The target is a CdiI immunity protein domain-containing protein from Bacteroidales, and its sequence here may cover just one domain. The binding site combines an exposed nonpolar patch, around a leucine and an isoleucine, with a glycine-rich loop and several acidic side chains.

Target sequence: MNSDLLFYLFNDFIGGADDDNLSMKYLNLDLNDSCSLRKFICDEIKPFFEAHFSLAQKEELYAFLLKLESGEIKLDVNEFENQLFPFNTPNNLHGFYKIIRNVLYE

Starting 85-residue minibinder: STKKQRIRNRLIDIIRAAVKGFKKAKEDGAPQSEYDAVAADFRRRLREVPRSQIEIILDVLRFKPNDDPEVYGRAIDIVESVLAE

Predicted complex (target, then binder):
Amino acid sequence: MNSDLLFYLFNDFIGGADDDNLSMKYLNLDLNDSCSLRKFICDEIKPFFEAHFSLAQKEELYAFLLKLESGEIKLDVNEFENQLFPFNTPNNLHGFYKIIRNVLYE
Amino acid sequence: STKKQRIRNRLIDIIRAAVKGFKKAKEDGAPQSEYDAVAADFRRRLREVPRSQIEIILDVLRFKPNDDPEVYGRAIDIVESVLAE
Repeated sequence: MNSDLLFYLFNDFIGGADDDNLSMKYLNLDLNDSCSLRKFICDEIKPFFEAHFSLAQKEELYAFLLKLESGEIKLDVNEFENQLFPFNTPNNLHGFYKIIRNVLYE
Repeated sequence: STKKQRIRNRLIDIIRAAVKGFKKAKEDGAPQSEYDAVAADFRRRLREVPRSQIEIILDVLRFKPNDDPEVYGRAIDIVESVLAE
């Protein structure tokens, strides 16, 4: 359940992008580059989040991201990789979660 | 590209070939023979990868069925059939 909301943020990219143009646009996306990551979240993820998450889901995801950032919980890298995103798993997952939270909630 | 990236891309290609093939057949009002050809190609590709990778494909397909439940349902049924062999 908790990781499901995190992966649901990226629903358009699970198993490859739903749209061929979107897939090609982000084929070489580097989630380790903070500027690229912020722009990606702003352009593709935040609109989906605002349109498809209920208030309760937004509150649940916020709490989950804080727990991931603090290390209270850890997401197995294999769970992320098994979503078959068209981009590589970032090396610094804590920085990744922090930027997601900052862009979506601040 | 790394070995993990090549595997990921292969699995993405298998999924997208099936989904796009079934979507095109549906959009075209195609005969059953076209659906059978898409299914046969999908089964062939699934049999070329280890069982653990077939299971990853199934999990991905199950997560997204709402986008086109008829198309994804066809793909899911085929993956389940191959895993049952």

The binder meets this site with helices 1 and 3, which surround target Leu84 and Ile14 and reach target Glu81, Asp18 and Asp20. Every structure and every effect on binding described here comes from computation, not experiment. Each candidate is made from, and compared with, the best design so far, called the template.

## Position 2

What does T2S do to binder Thr2, which has no lasting contact with the target? The candidate ranks about the same, and the template stays. Serine makes no lasting contact either, so the lost methyl group probably matters little.

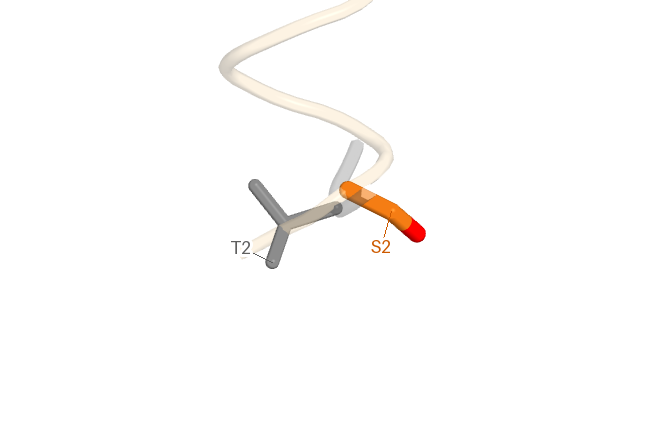
T2S, with no target residue near enough to draw; close-ups show the old side chain in gray, the new in orange and target residues in blue. Throughout, dashed lines are the polar contacts of just the one model drawn; the text counts only contacts that most of the models share.

## Methionine at 15

Binder Ile15 grazes target Gly15 and Leu84, so how does I15M fare? Predicted affinity decreases, and the substitution is dropped. Methionine rests against target Gly15, but the added contact may not repay the cost of ordering a flexible side chain.

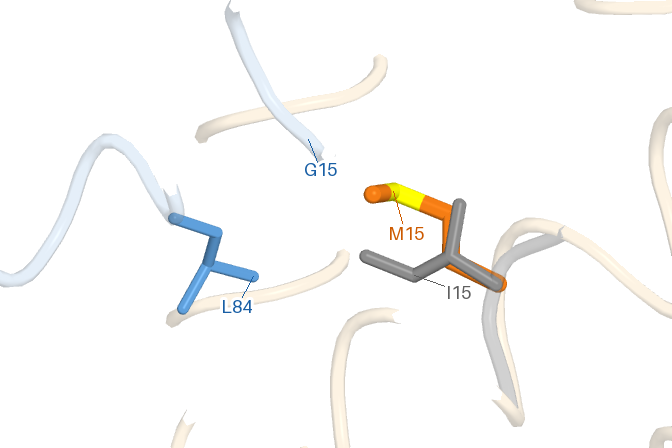
I15M beside target Gly15 and Leu84.

## Position 9

What comes of N9L, given that binder Asn9 holds no target residue? Predicted affinity increases, and this candidate becomes the template. Leucine lies against target Leu27, and binder Arg16 gains a salt bridge to target Asp18. Pairing two leucines probably extends the buried nonpolar surface.

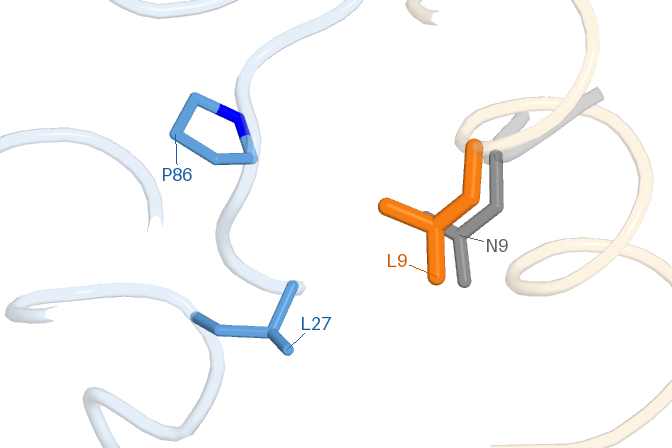
N9L with target Leu27 and Pro86.

## Leucine at 15

How does I15L change things, where binder Ile15 lightly brushes target Gly15 and Leu84? The candidate ranks better, and Leu15 is carried forward. It only skims target Gly15, so contacts do not explain the gain. Leucine may suit the helix better than isoleucine while being less flexible than methionine.

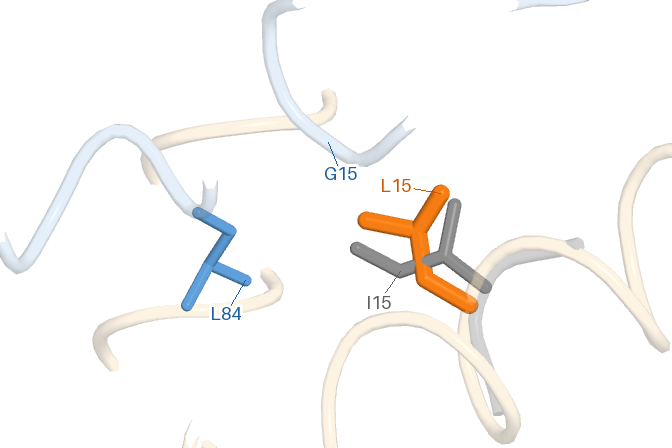
I15L near target Gly15 and Leu84.

## Positions 56, 63 and 64

Binder Ile56 sits against target Asn82 and Leu84, and binder Phe63 against target Ile14. Binder Lys64 touches that isoleucine, hydrogen-bonds to its backbone and pairs with target Asp18. What follows from I56A/F63V/K64D?

Predicted affinity is far lower, and the template stays. No reliable binding pose emerges. Shrinking two nonpolar groups and placing an acid near target Asp18 could each hurt, but their effects cannot be separated.

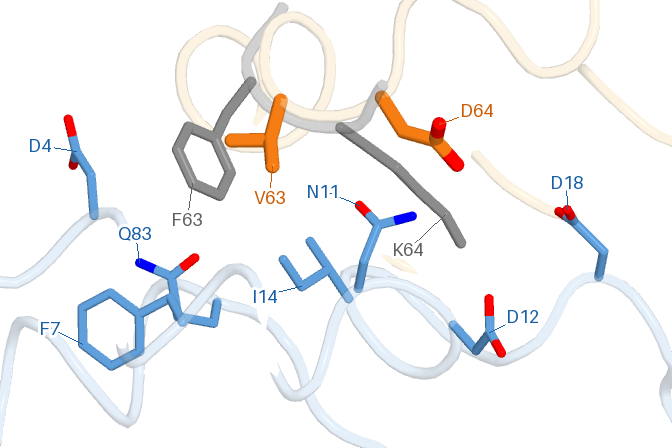
K64D and F63V overlaid on the earlier pose, with target residues including Phe7, Ile14 and Asp18.

## Arginine at 64

What about K64R alone, replacing the binder lysine that holds target Ile14 and Asp18? Predicted affinity is essentially unchanged, so lysine stays. Arginine keeps those contacts and adds a hydrogen bond to the backbone of target Gly16. Either long, positive side chain seems able to serve here.

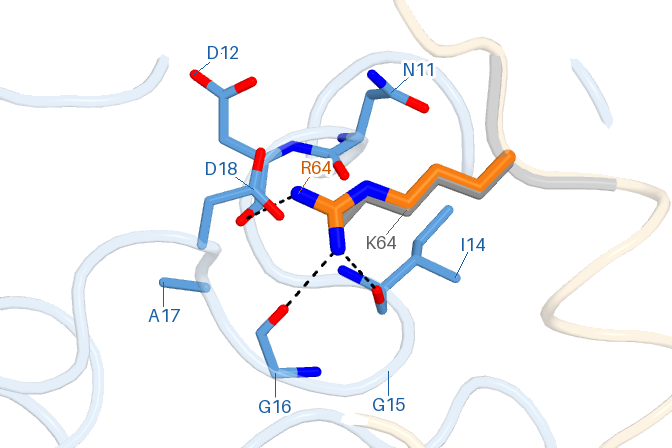
K64R beside the target loop containing Ile14, Gly16 and Asp18.

## Position 5

Binder Gln5 just reaches target Asn88, so what is the effect of Q5Y? The candidate is predicted to bind more weakly and is set aside. Tyrosine makes fuller contact with target Asn88, which does not explain the loss. A bulky ring may fit this polar edge poorly.

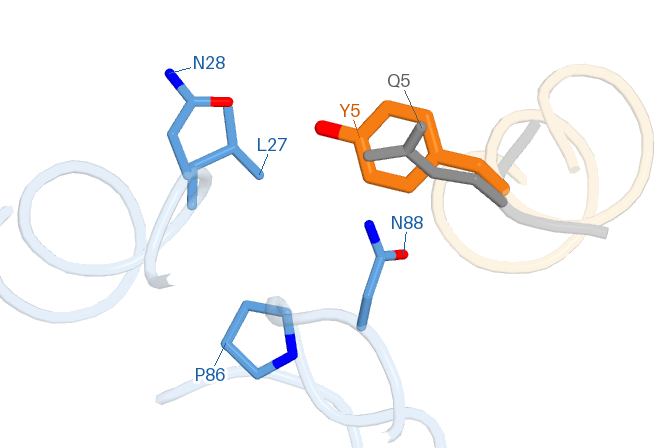
Q5Y with target Leu27, Asn28, Pro86 and Asn88.

## Position 20

How does K20R affect the binder lysine that forms a salt bridge with target Asp20? It ranks worse, and lysine is retained. Arginine preserves the bridge and also presses against the aspartate, so the contacts offer no clear cause. Equal charge does not guarantee an equal fit.

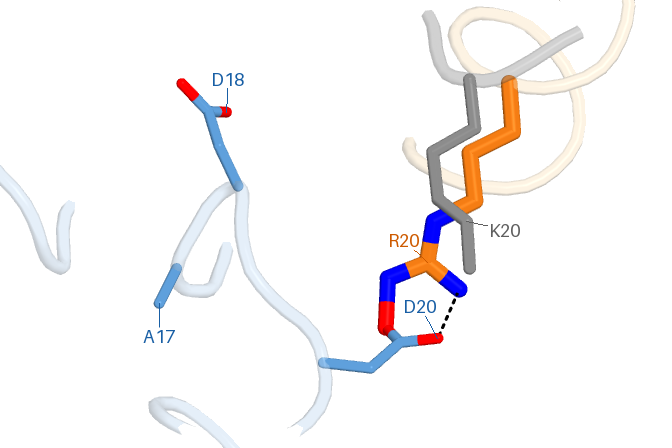
K20R near target Ala17, Asp18 and Asp20.

## Position 23

And K23R, at a binder lysine with no persistent target partner? Predicted affinity stays about level, and the template is unchanged. Arginine brushes target Asp18, while binder Lys64 loses its salt bridge to that residue. The two changes may offset each other.

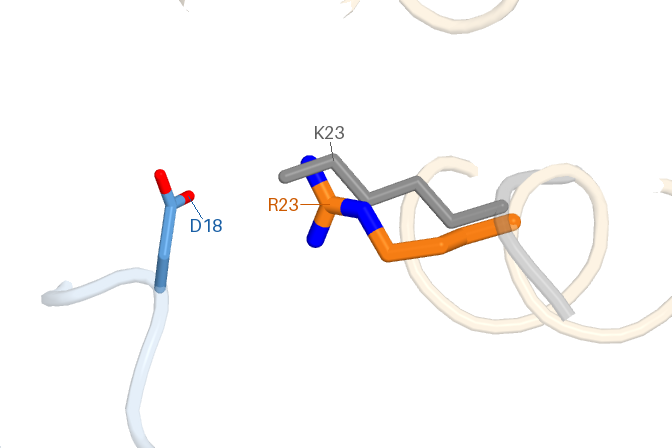
K23R with target Asp18.

## Positions 5, 44 and 64

Binder Gln5 skims target Asn88, binder Arg44 has no regular target contact, and binder Lys64 engages target Ile14 and Asp18. Where does Q5E/R44K/K64R lead?

Predicted affinity decreases sharply, and none of the three is kept. The substituted residues have much the same contacts as before, but binder Arg16 loses its bridge to target Asp18. Since K64R alone is neutral, suspicion falls on the other two or on the combination. Glutamate may be unwelcome near an acidic target, though that is not tested separately.

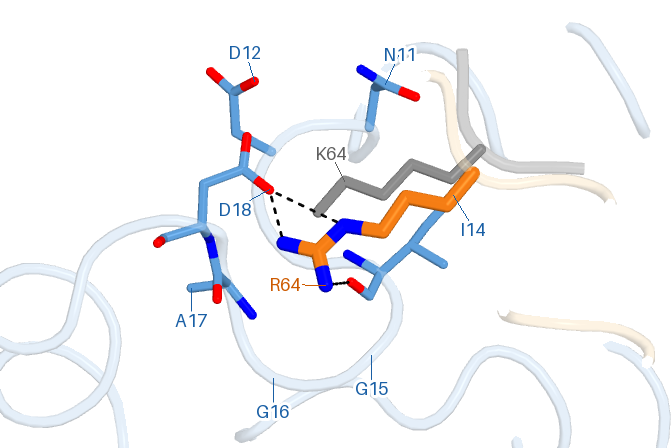
K64R from the triple substitution, with target residues including Ile14 and Asp18.

## Position 56

What happens with I56V, where binder Ile56 leans on target Asn82 and Leu84? The ranking hardly moves, and isoleucine remains. Valine reaches both partners, suggesting that a slightly smaller branched side chain is enough.

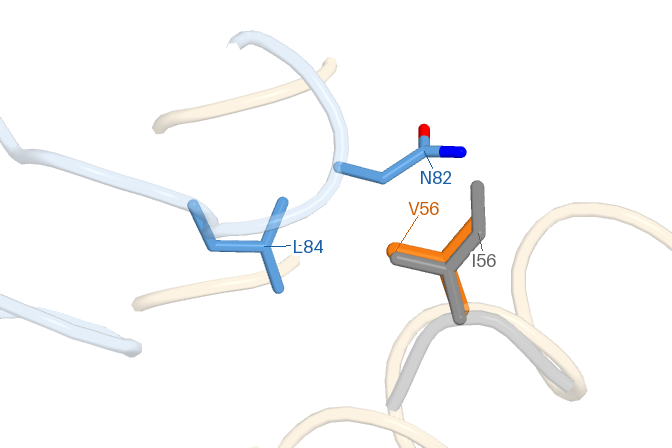
I56V against target Asn82 and Leu84.

## Position 12

Binder Ile12 nestles against target Gly15, Gly16 and Leu84, so what does I12N bring? Predicted affinity is lower, and the candidate is discarded. Asparagine trades that packing for a hydrogen bond to the backbone of target Leu84. Binder Lys4 gains a hydrogen bond to target Asn78, and binder Arg16 gains two to the backbone of target Gly16 and Ala17 but loses its bridge to Asp18. The new polar bonds apparently cannot replace close nonpolar packing.

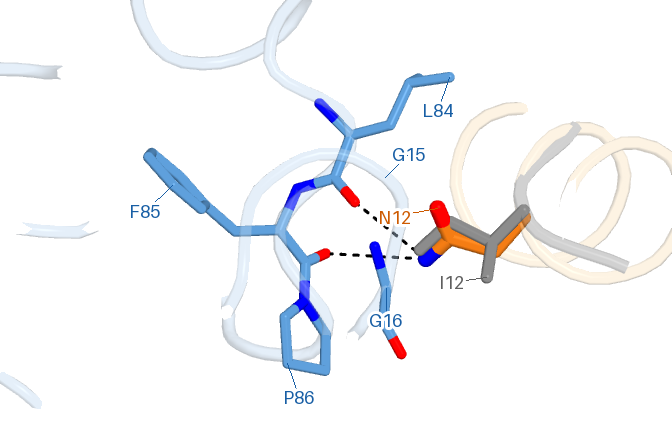
I12N among target Gly15, Gly16, Leu84, Phe85 and Pro86.

## Tyrosine at 8

In the template, binder Arg8 pairs with target Glu81, lies along Leu84, and hydrogen-bonds to Asn88 and the Phe85 backbone. How does R8Y compare?

It ranks far worse and is not adopted. The model cannot place the binder with confidence. Tyrosine lacks arginine's charge and multiple hydrogen-bond donors, so it probably cannot sustain this network.

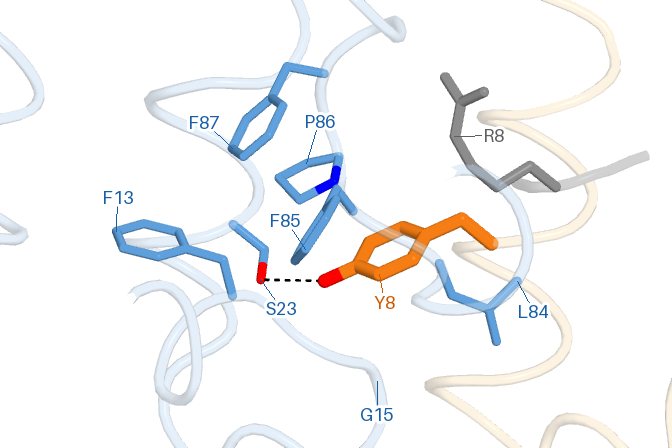
R8Y with target residues including Leu84, Phe85, Pro86 and Phe87.

## Positions 8, 56 and 64

Binder Arg8 contacts target Glu81, Leu84, Phe85 and Asn88; binder Ile56 meets target Asn82 and Leu84; and binder Lys64 holds target Ile14 and Asp18. What results from R8I/I56L/K64N?

The candidate is predicted to bind far more weakly, leaving the template in place. Its pose is too uncertain to read contacts from. Removing two positive charges that face acids is a plausible cause, but no single substitution can be blamed.

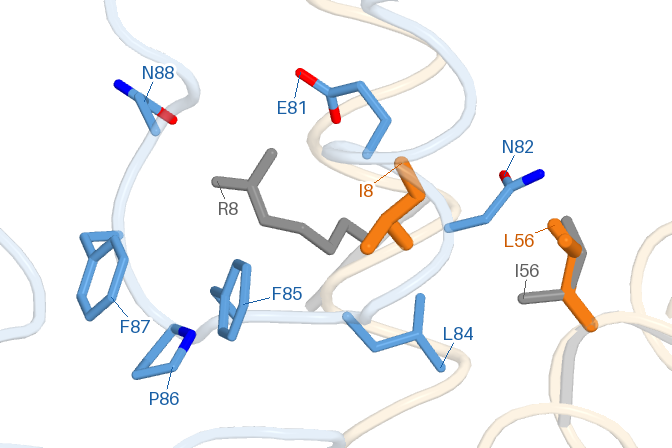
R8I and I56L overlaid on the earlier pose, with target residues including Glu81, Asn82, Leu84 and Asn88.

## Valine at 8

What does R8V do on its own, replacing the binder arginine that links target Glu81, Leu84, Phe85 and Asn88? Predicted affinity is much lower, so arginine stays. Valine retains only the contact with target Leu84. Binder Lys4 takes up a salt bridge to target Glu81, and binder Gln5 bonds to the backbone of target Pro86, without making up the loss. Together with R8Y, this suggests that arginine's polar network is what matters.

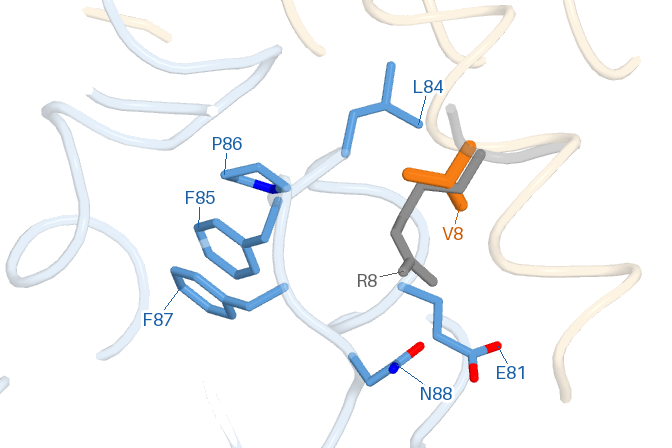
R8V with target residues including Glu81, Leu84, Phe85 and Asn88.

## Positions 32, 65 and 84

Binder Gln32 and Ala84 make no sustained target contact, while binder Pro65 rests on target Tyr8 and Asn11. How does Q32K/P65R/A84N turn out?

Predicted affinity is higher, and all three enter the template. None of the new side chains holds the target, but other contacts shift. Binder Phe63 gains target Tyr8, and binder Asp67 hydrogen-bonds to target Asn11, although it also nears the like-charged Asp18. The bridge from binder Arg16 to target Asp18 is lost, as is the bond from binder Lys64 to the target Ile14 backbone.

Replacing proline may let helix 3 settle differently, and added positive charge may suit the acidic target. The credit belongs to the set as a whole.

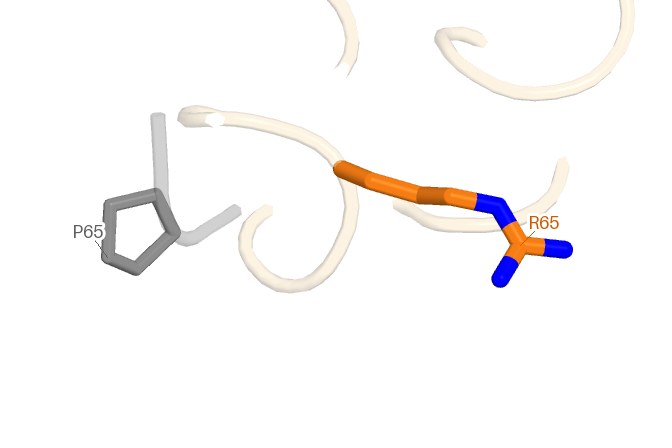
P65R with the old binder overlaid on the new pose and no target residue near enough to draw.

## Glutamate at 64

Binder Lys64 now bonds to the backbone of target Asn11, touches Ile14 and pairs with Asp18, so what does K64E do? Predicted affinity decreases steeply, and lysine is kept. No dependable pose is found. Reversing the charge probably turns attraction to target Asp18 into repulsion, consistent with arginine being tolerated here.

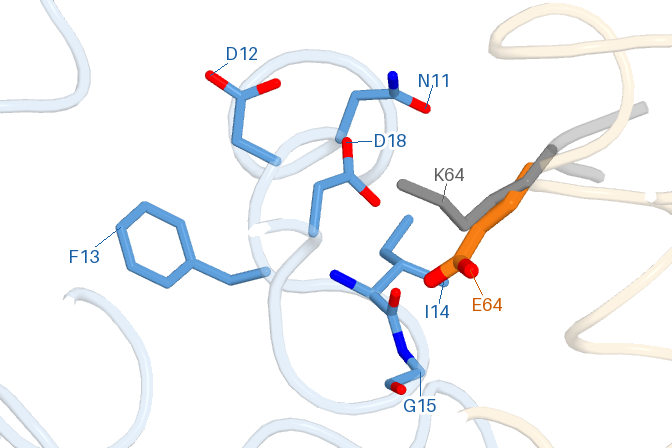
K64E overlaid on the earlier pose, with target residues including Asn11, Ile14 and Asp18.

## The resulting design

The best design carries N9L/I15L/Q32K/P65R/A84N. It ranks far better than the start, and its interface is predicted with confidence.

Final sequence: STKKQRIRLRLIDILRAAVKGFKKAKEDGAPKSEYDAVAADFRRRLREVPRSQIEIILDVLRFKRNDDPEVYGRAIDIVESVLNE

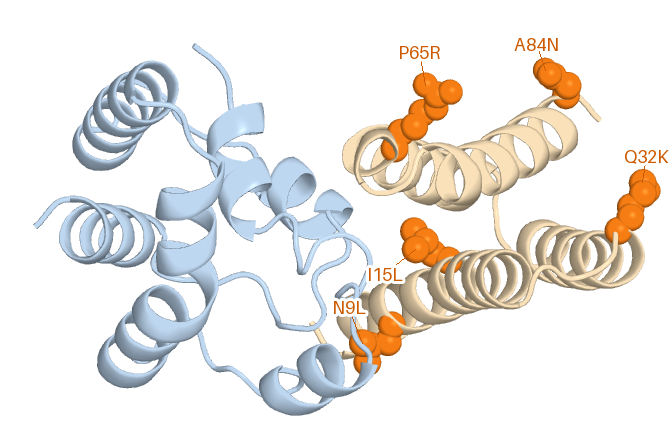
The final complex, with the target in pale blue, the binder in pale orange and side chains that differ from the start as orange spheres.

## What this target wants

The predictions favor a nonpolar center. Binder Leu11, Ile12, Ile56 and Val60 surround target Leu84, with valine also acceptable at 56. Binder Phe63 covers target Asp4, Phe7, Tyr8 and Ile14, though it and positions 11 and 60 are never varied alone. Leucine is favored at binder position 9, facing target Leu27, and at 15, beside target Gly15.

Around that center, the predictions favor positive side chains: binder Arg8 for its hydrogen bonds around target Phe85 to Asn88, lysine or arginine at 64 for target Asp18, and lysine at 20 for target Asp20. Binder Lys4 and Arg16, both untested, add salt bridges to target Glu81 and Asp20. The Lys32, Arg65 and Asn84 set is favored as a group.

The predictions argue most strongly against replacing binder Arg8 or putting an acid at 64. They also disfavor asparagine at 12, methionine at 15, tyrosine at 5 and arginine at 20, even though each makes a new or closer contact.